# Shaping a minibinder against a STAS domain surface

A surface that mixes nonpolar side chains with hydroxyls, charges and exposed backbone poses a chemical problem: a binder must cover the greasy parts without leaving buried polar groups unpaired. Here that surface belonged to a STAS domain-containing protein from Micrococcales, and the binder was a 91-residue miniprotein. All structures and binding effects were computed rather than measured, and may be mistaken.

Target sequence: MPNTVAADPTLPLPERGHVWLDESDPALLLMSGEVDVAVVEELRDRLGVESARGTDLAAALPQVRAVDMSAVTFADSSAVGLLAGLVMALQPAGERLAVRGIGPAVETLLEVTGLLPHLAVEG

Starting binder: MSIAKIIALAFLFLDFYYRNGFPEFPFFKEREKKYGKKNKEFKKVAKIIKKELENDKDSLDEIKEKLEKRFRKYLKKYKSFRELFREFFKQ

Structure prediction before any mutation:
Amino acid sequence: MPNTVAADPTLPLPERGHVWLDESDPALLLMSGEVDVAVVEELRDRLGVESARGTDLAAALPQVRAVDMSAVTFADSSAVGLLAGLVMALQPAGERLAVRGIGPAVETLLEVTGLLPHLAVEG
Amino acid sequence: MSIAKIIALAFLFLDFYYRNGFPEFPFFKEREKKYGKKNKEFKKVAKIIKKELENDKDSLDEIKEKLEKRFRKYLKKYKSFRELFREFFKQ
């Protein structure tokens, strides 16, 4: 329960970042909030990987075929690195990573980096 | 393109190199080359960032602090690379 008597209600609360595998669809990776280096390093730790490199993280996520970014409010080079690793992991099989729910800002970031043409953008 | 945006773009590409070890990923390398051809200031800034990333025994946070100091006079409006990123990528 929020403590309405102790906090200034005009102050925005930061949205925490999180990246996790969907409980019912093991091919679906979910992202939310502000996905930055801390979030990607937390994922590294949960996966038991020694590196937060996108290719190393992707190697620990071999089942992933889609990423849902509909709840993402911020993404940086760490988030792009993870997506790039997933894209690279699927290339030997001739598969494209599906990405859902990207907003204009994330789309701009993906286009600038050159990753967008290598994604299957769903909606 | 403003010098601040050039710094943001150059850091985006080369911060990825440090974390992923491969600025030569085909799609990143192609985009970096494209911006270097179109913008001589991008090429200059990218060289500075790359040199700091290559010669650094420090953690990534320490590298970011050094680069923020080095570019401070061009980034006076922004408290950090994170704020710069928000502005230029509308996040």

Each mutant was built from, and compared with, the best design so far, called the incumbent. Residues belong to the binder unless labelled as the target's.

## Helix 1 and the flanking contacts

The first mutant combined D to E at position 15, in helix 1, with P to E at position 23, in a loop. D15 had hydrogen-bonded to target S77, while P23 had no lasting contact. The mutant came out ahead in the prediction and became the incumbent. E15 only grazed S77 and E23 stayed off the target, but E24 gained a hydrogen bond to target T55 and F25 reached target G85. The benefit may have been indirect, through a resettled loop.

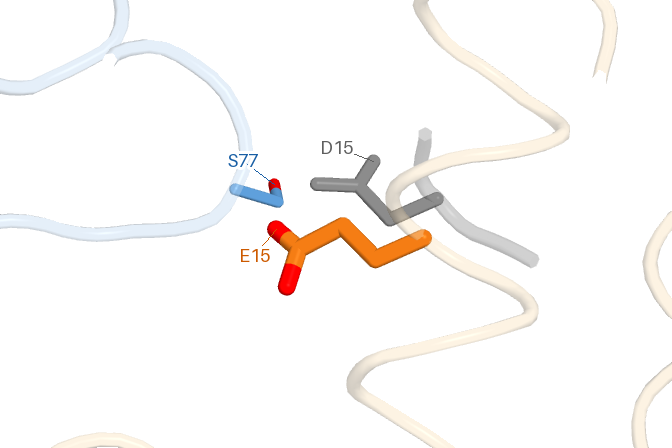
D to E at position 15 beside target S77, with the old side chain gray, the new one orange and target residues blue, as in all close-ups. Dashes in these pictures mark polar contacts in a single prediction; the description keeps to bonds found in a majority of the models.

F to M at position 85, in helix 5, removed a ring that lay against target F74, D76 and L109. This replacement came out behind in the prediction. M85 made no steady contact, suggesting that a flexible chain filled this spot less well than a flat ring.

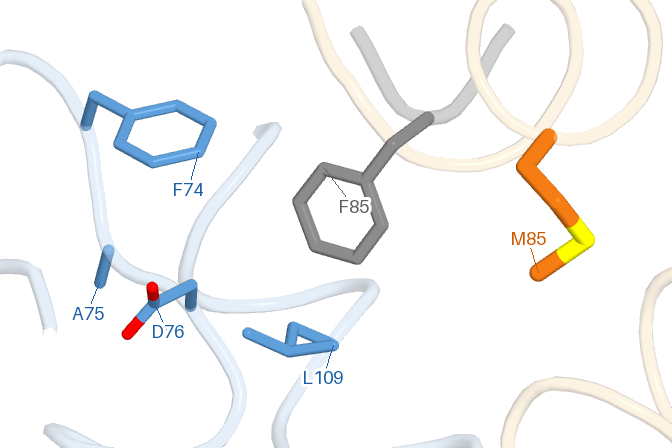
F to M at position 85, with target F74, A75, D76 and L109.

R to V at position 31, in helix 2, was paired with R to N at position 86, in helix 5. R31 had bonded to both the carboxylate and the backbone of target E111, while R86 had formed a salt bridge with target E34 and rested on target F74. The mutant came out far behind, with no reliable binding pose predicted. Losing positive charge opposite both glutamates was a plausible cause, though neither replacement was isolated.

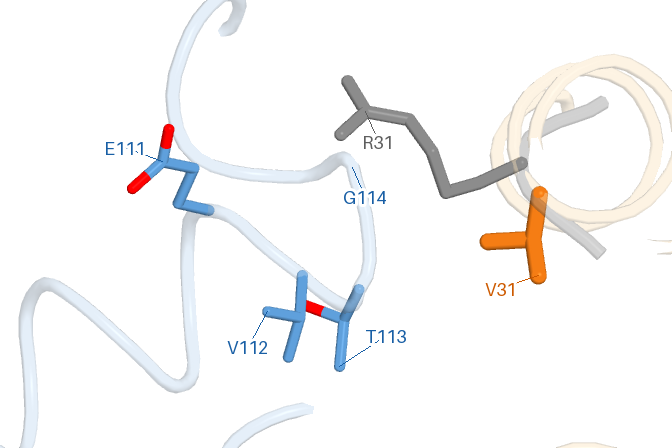
R to V at position 31, with target E111, V112, T113 and G114.

## The central patch and the adjoining loop

L to F at position 12 accompanied F to T at position 28. L12, in helix 1, had touched target S77, L109 and T113; F28, in helix 2, had covered target V80, A84 and T113. The pair came out ahead in the prediction and was kept. F12 extended to target V80, and T28 hydrogen-bonded to the backbone of target T113. One ring apparently took over some of the other's packing while the threonine satisfied a polar group, but the credit could not be divided.

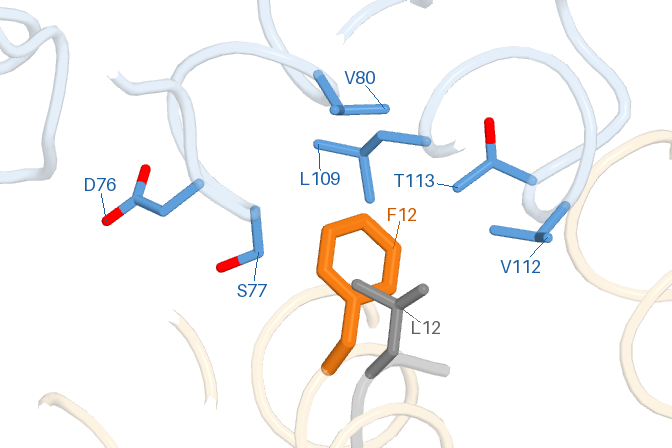
L to F at position 12, with target D76, S77, V80, L109, V112 and T113.

E to L at position 24 was tested with R to N at position 86. E24, in the loop, had formed a salt bridge with target R53 and a hydrogen bond with target T55; R86 had paired with target E34. The prediction put this mutant far behind and gave it no dependable pose. Both mutants carrying N86 had now lost their pose, which cast suspicion on that replacement without proving it responsible.

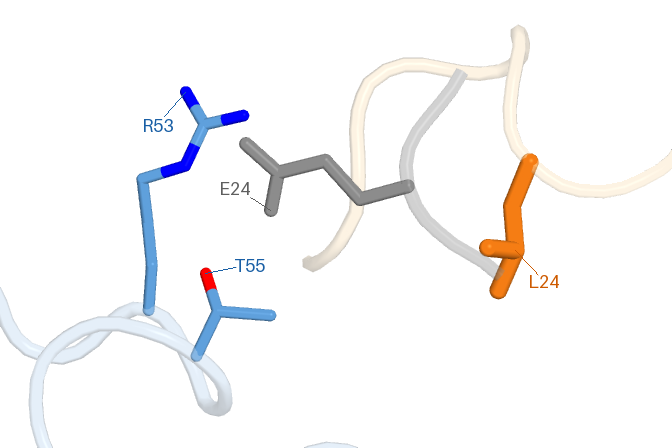
E to L at position 24, laid onto the earlier design's pose, with target R53 and T55.

G to D at position 21 altered a loop residue that had only brushed target R53. It came out behind in the prediction. D21 leaned on R53 without forming a salt bridge, and T28 lost its hydrogen bond to the target backbone. The loop may have needed glycine's conformational freedom.

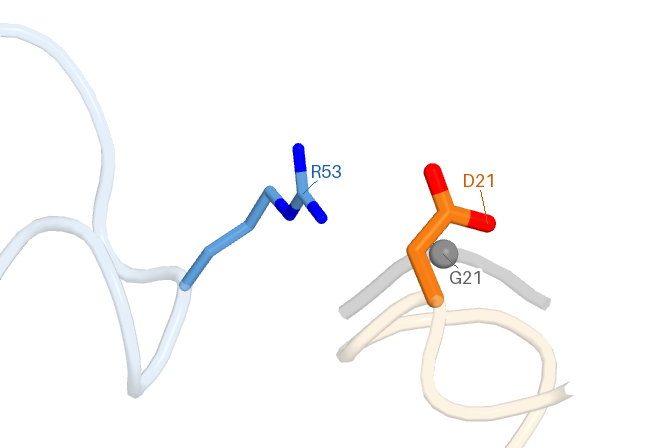
G to D at position 21, with target R53.

R to K at position 19, in helix 1, came with E to A at position 24. R19 had rested on target V37, and E24 had held target R53 and T55. This mutant came out ahead in the prediction and took over as incumbent. K19 hydrogen-bonded to target S77 and S78, while A24 merely skimmed target M88. The lysine's amine probably suited the serines, and E24's bonds were dispensable in this combination.

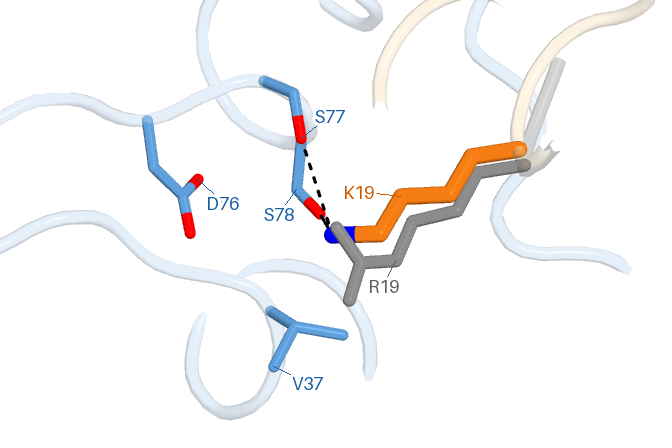
R to K at position 19, with target V37, D76, S77 and S78.

## The faces of helices 1, 2 and 5

R to K at position 31 was combined with F to L at position 89, in helix 5. R31 had bonded to target E111, and F89 had lain on target A105, T108 and L109. The pair came out behind in the prediction. K31 kept its packing but lost the bonds to E111, and L89 no longer reached T108. Either the loss of the guanidinium or the smaller hydrophobe could have been responsible.

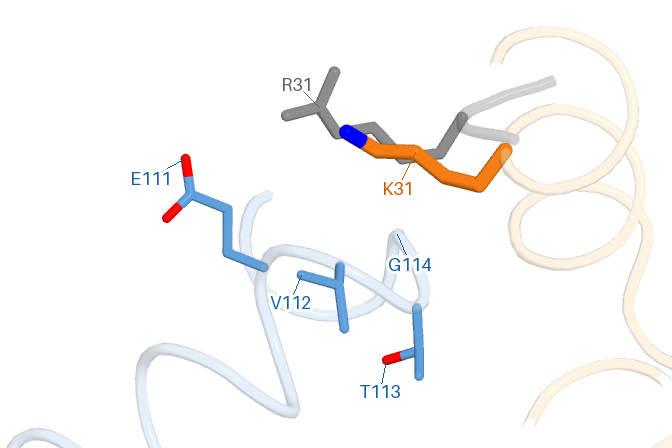
R to K at position 31, with target E111, V112, T113 and G114.

Helix 1 then received F to L at position 13 and N to R at position 20. F13 had touched target V112 and T113, while N20 had hydrogen-bonded to target R53 and G54. In the prediction, the mutant came out behind. L13 preserved the packing, but R20 lost the hydrogen bonds and F25 slipped off target T55 and G85. A long cation near target R53 seemed the likelier culprit, although it was not tested alone.

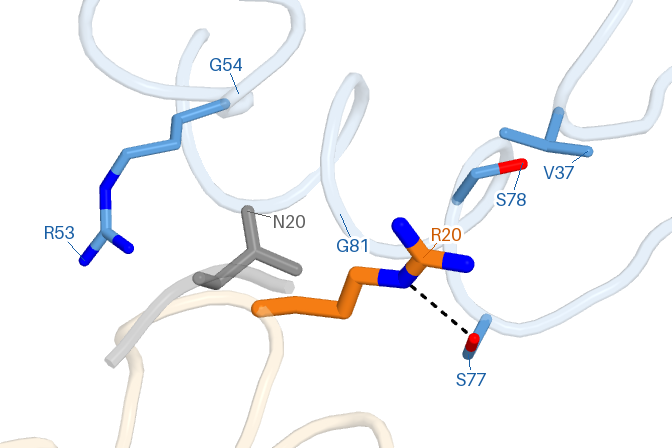
N to R at position 20, with target V37, R53, G54, S77, S78 and G81.

F to I at position 16, also in helix 1, replaced a ring that sat on target S77, V80 and G81. The mutant came out ahead in the prediction and was carried forward. I16 retained S77 and V80, F25 moved onto G81, and P26 met target M88. The smaller side chain likely gave its neighbours room to settle.

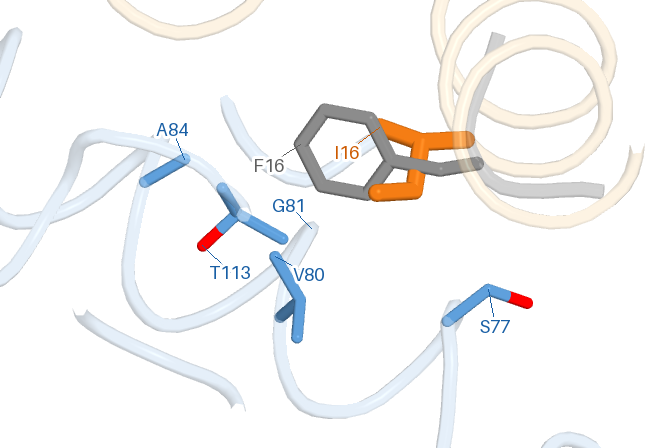
F to I at position 16, with target S77, V80, G81, A84 and T113.

F to L at position 85 again removed the ring on target F74, D76 and L109. This mutant came out far behind in the prediction. L85 touched the same residues, but the terminal Q91 lost its hold on target F74 and the backbone of target A75. Together with the methionine result, this suggested that ring shape mattered beyond simple hydrophobicity.

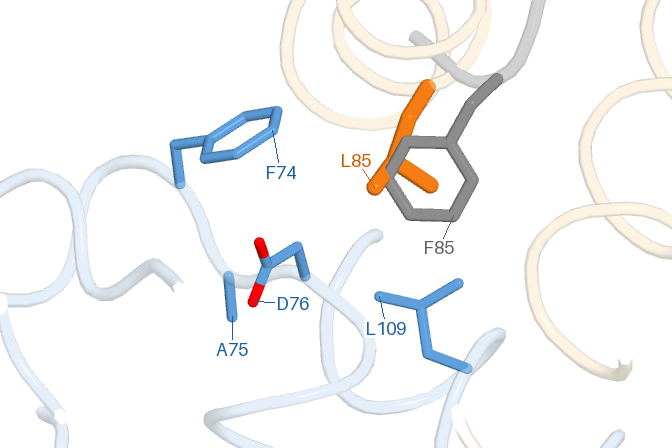
F to L at position 85, with target F74, A75, D76 and L109.

R to K at position 31 and F to L at position 89 were repeated on the newer incumbent, where R31 bonded to target E111 and F89 covered target L109 and V112. The pair came out far behind in the prediction. This time K31 kept the bonds to E111, so their loss could not explain both setbacks. L89 shifted from target V112 to T108, and Q91 let go of target F74 and A75, hinting that helix 5 sat less well.

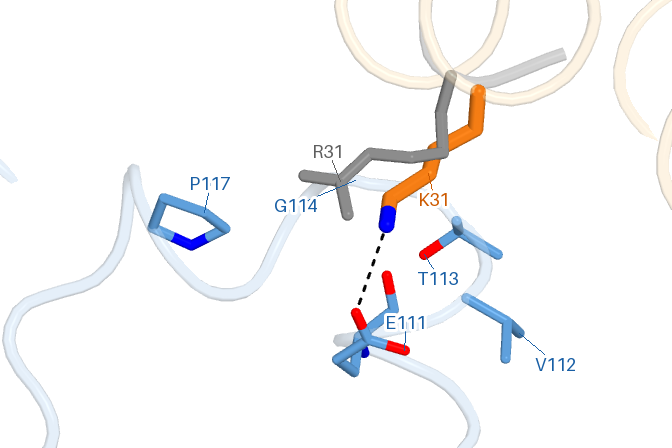
R to K at position 31, with target E111, V112, T113, G114 and P117.

## Along helix 1

K to R at position 5 changed a residue with no steady target contact. It came out behind in the prediction. R5 also stayed clear of the target, and the contacts offered no explanation.

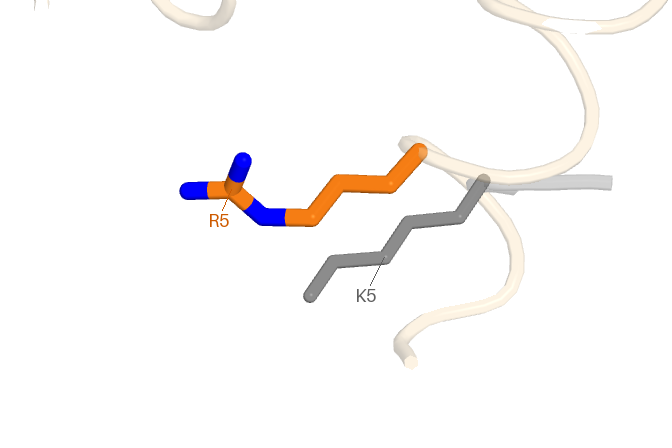
K to R at position 5, with no target residue close enough to draw.

F to L at position 12 was joined by K to L at position 57, in a loop that made no contact at that position. F12 had spanned target D76, S77, V80, L109 and T113. The mutant came out about level in the prediction, so the incumbent stayed. L12 gave up D76 and V80, I16 picked up T113, and L57 made no lasting contact. Position 12 apparently tolerated either hydrophobe in this setting.

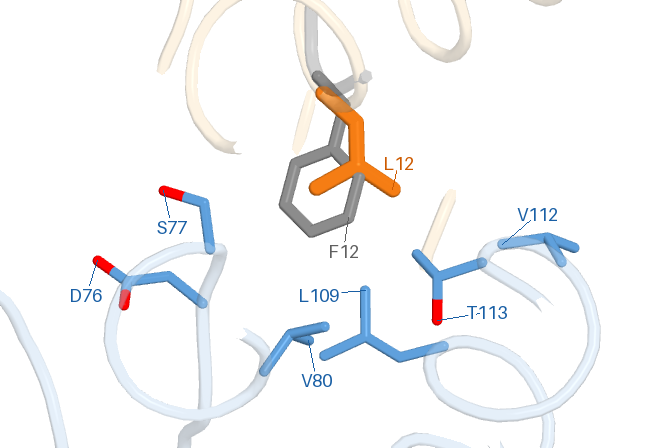
F to L at position 12, with target D76, S77, V80, L109, V112 and T113.

K to Q at position 19 removed the amine bonded to target S77 and S78. The prediction placed this mutant far behind. Q19 barely reached the serines, and Q91 again lost target F74 and A75. The shorter, neutral amide seemed a poor substitute for lysine's charged tip.

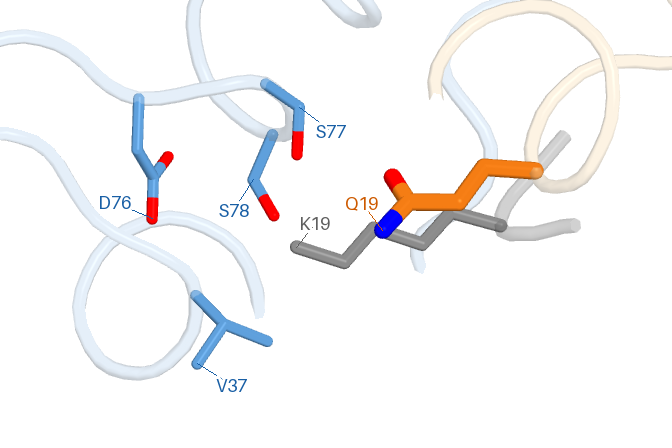
K to Q at position 19, with target V37, D76, S77 and S78.

K to R at position 5 was also tried with L to M at position 9. K5 had been clear of the target, and L9 had just grazed target V112. This mutant came out behind in the prediction. M9 settled against V112, but T28 lost its packing on target T113. Because R5 alone had also fallen behind, the methionine's own effect remained uncertain.

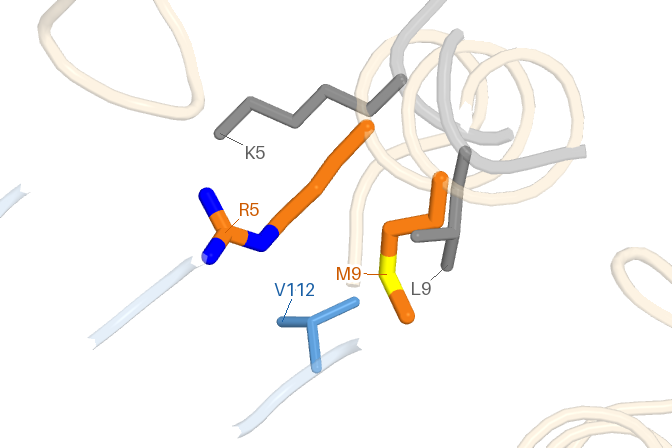
L to M at position 9, from the mutant also carrying K to R at position 5, with target V112.

## The resulting interface

The best design was the mutant that introduced I16, which also carried F12, E15, K19, E23, A24 and T28. It came out far ahead of the starting binder in the prediction, with a confidently modelled interface.

Final binder: MSIAKIIALAFFFLEIYYKNGFEAFPFTKEREKKYGKKNKEFKKVAKIIKKELENDKDSLDEIKEKLEKRFRKYLKKYKSFRELFREFFKQ

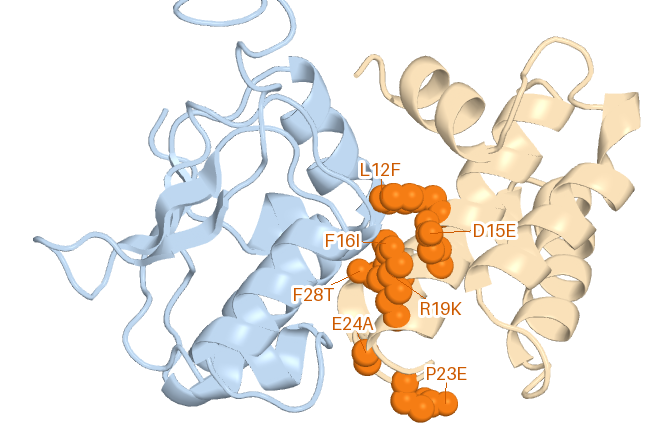
The final complex, with the target pale blue, the binder pale orange and side chains that differ from the start as orange spheres.

The predictions favored a nonpolar centre of well-matched size: F or L at position 12 over target L109 and T113, and I rather than F at position 16 against target V80. F25 and F27 covered target A84 and M88, though neither was varied. Position 85 needed its ring against target F74 and L109, and keeping F89 beside it was the safer choice.

Around that centre, the favored designs had K19 at target S77 and S78, N20 and T28 at the backbones of target G54 and T113, and R31 and R86 opposite target E111 and E34. Only for K19 was this preference tested by a lone replacement.

The predictions argued against M or L at position 85, Q at 19, D at 21 and R at 5. With less certainty, they also disfavored removing the charge at 31 or 86, placing arginine at 20, and combining K31 with L89.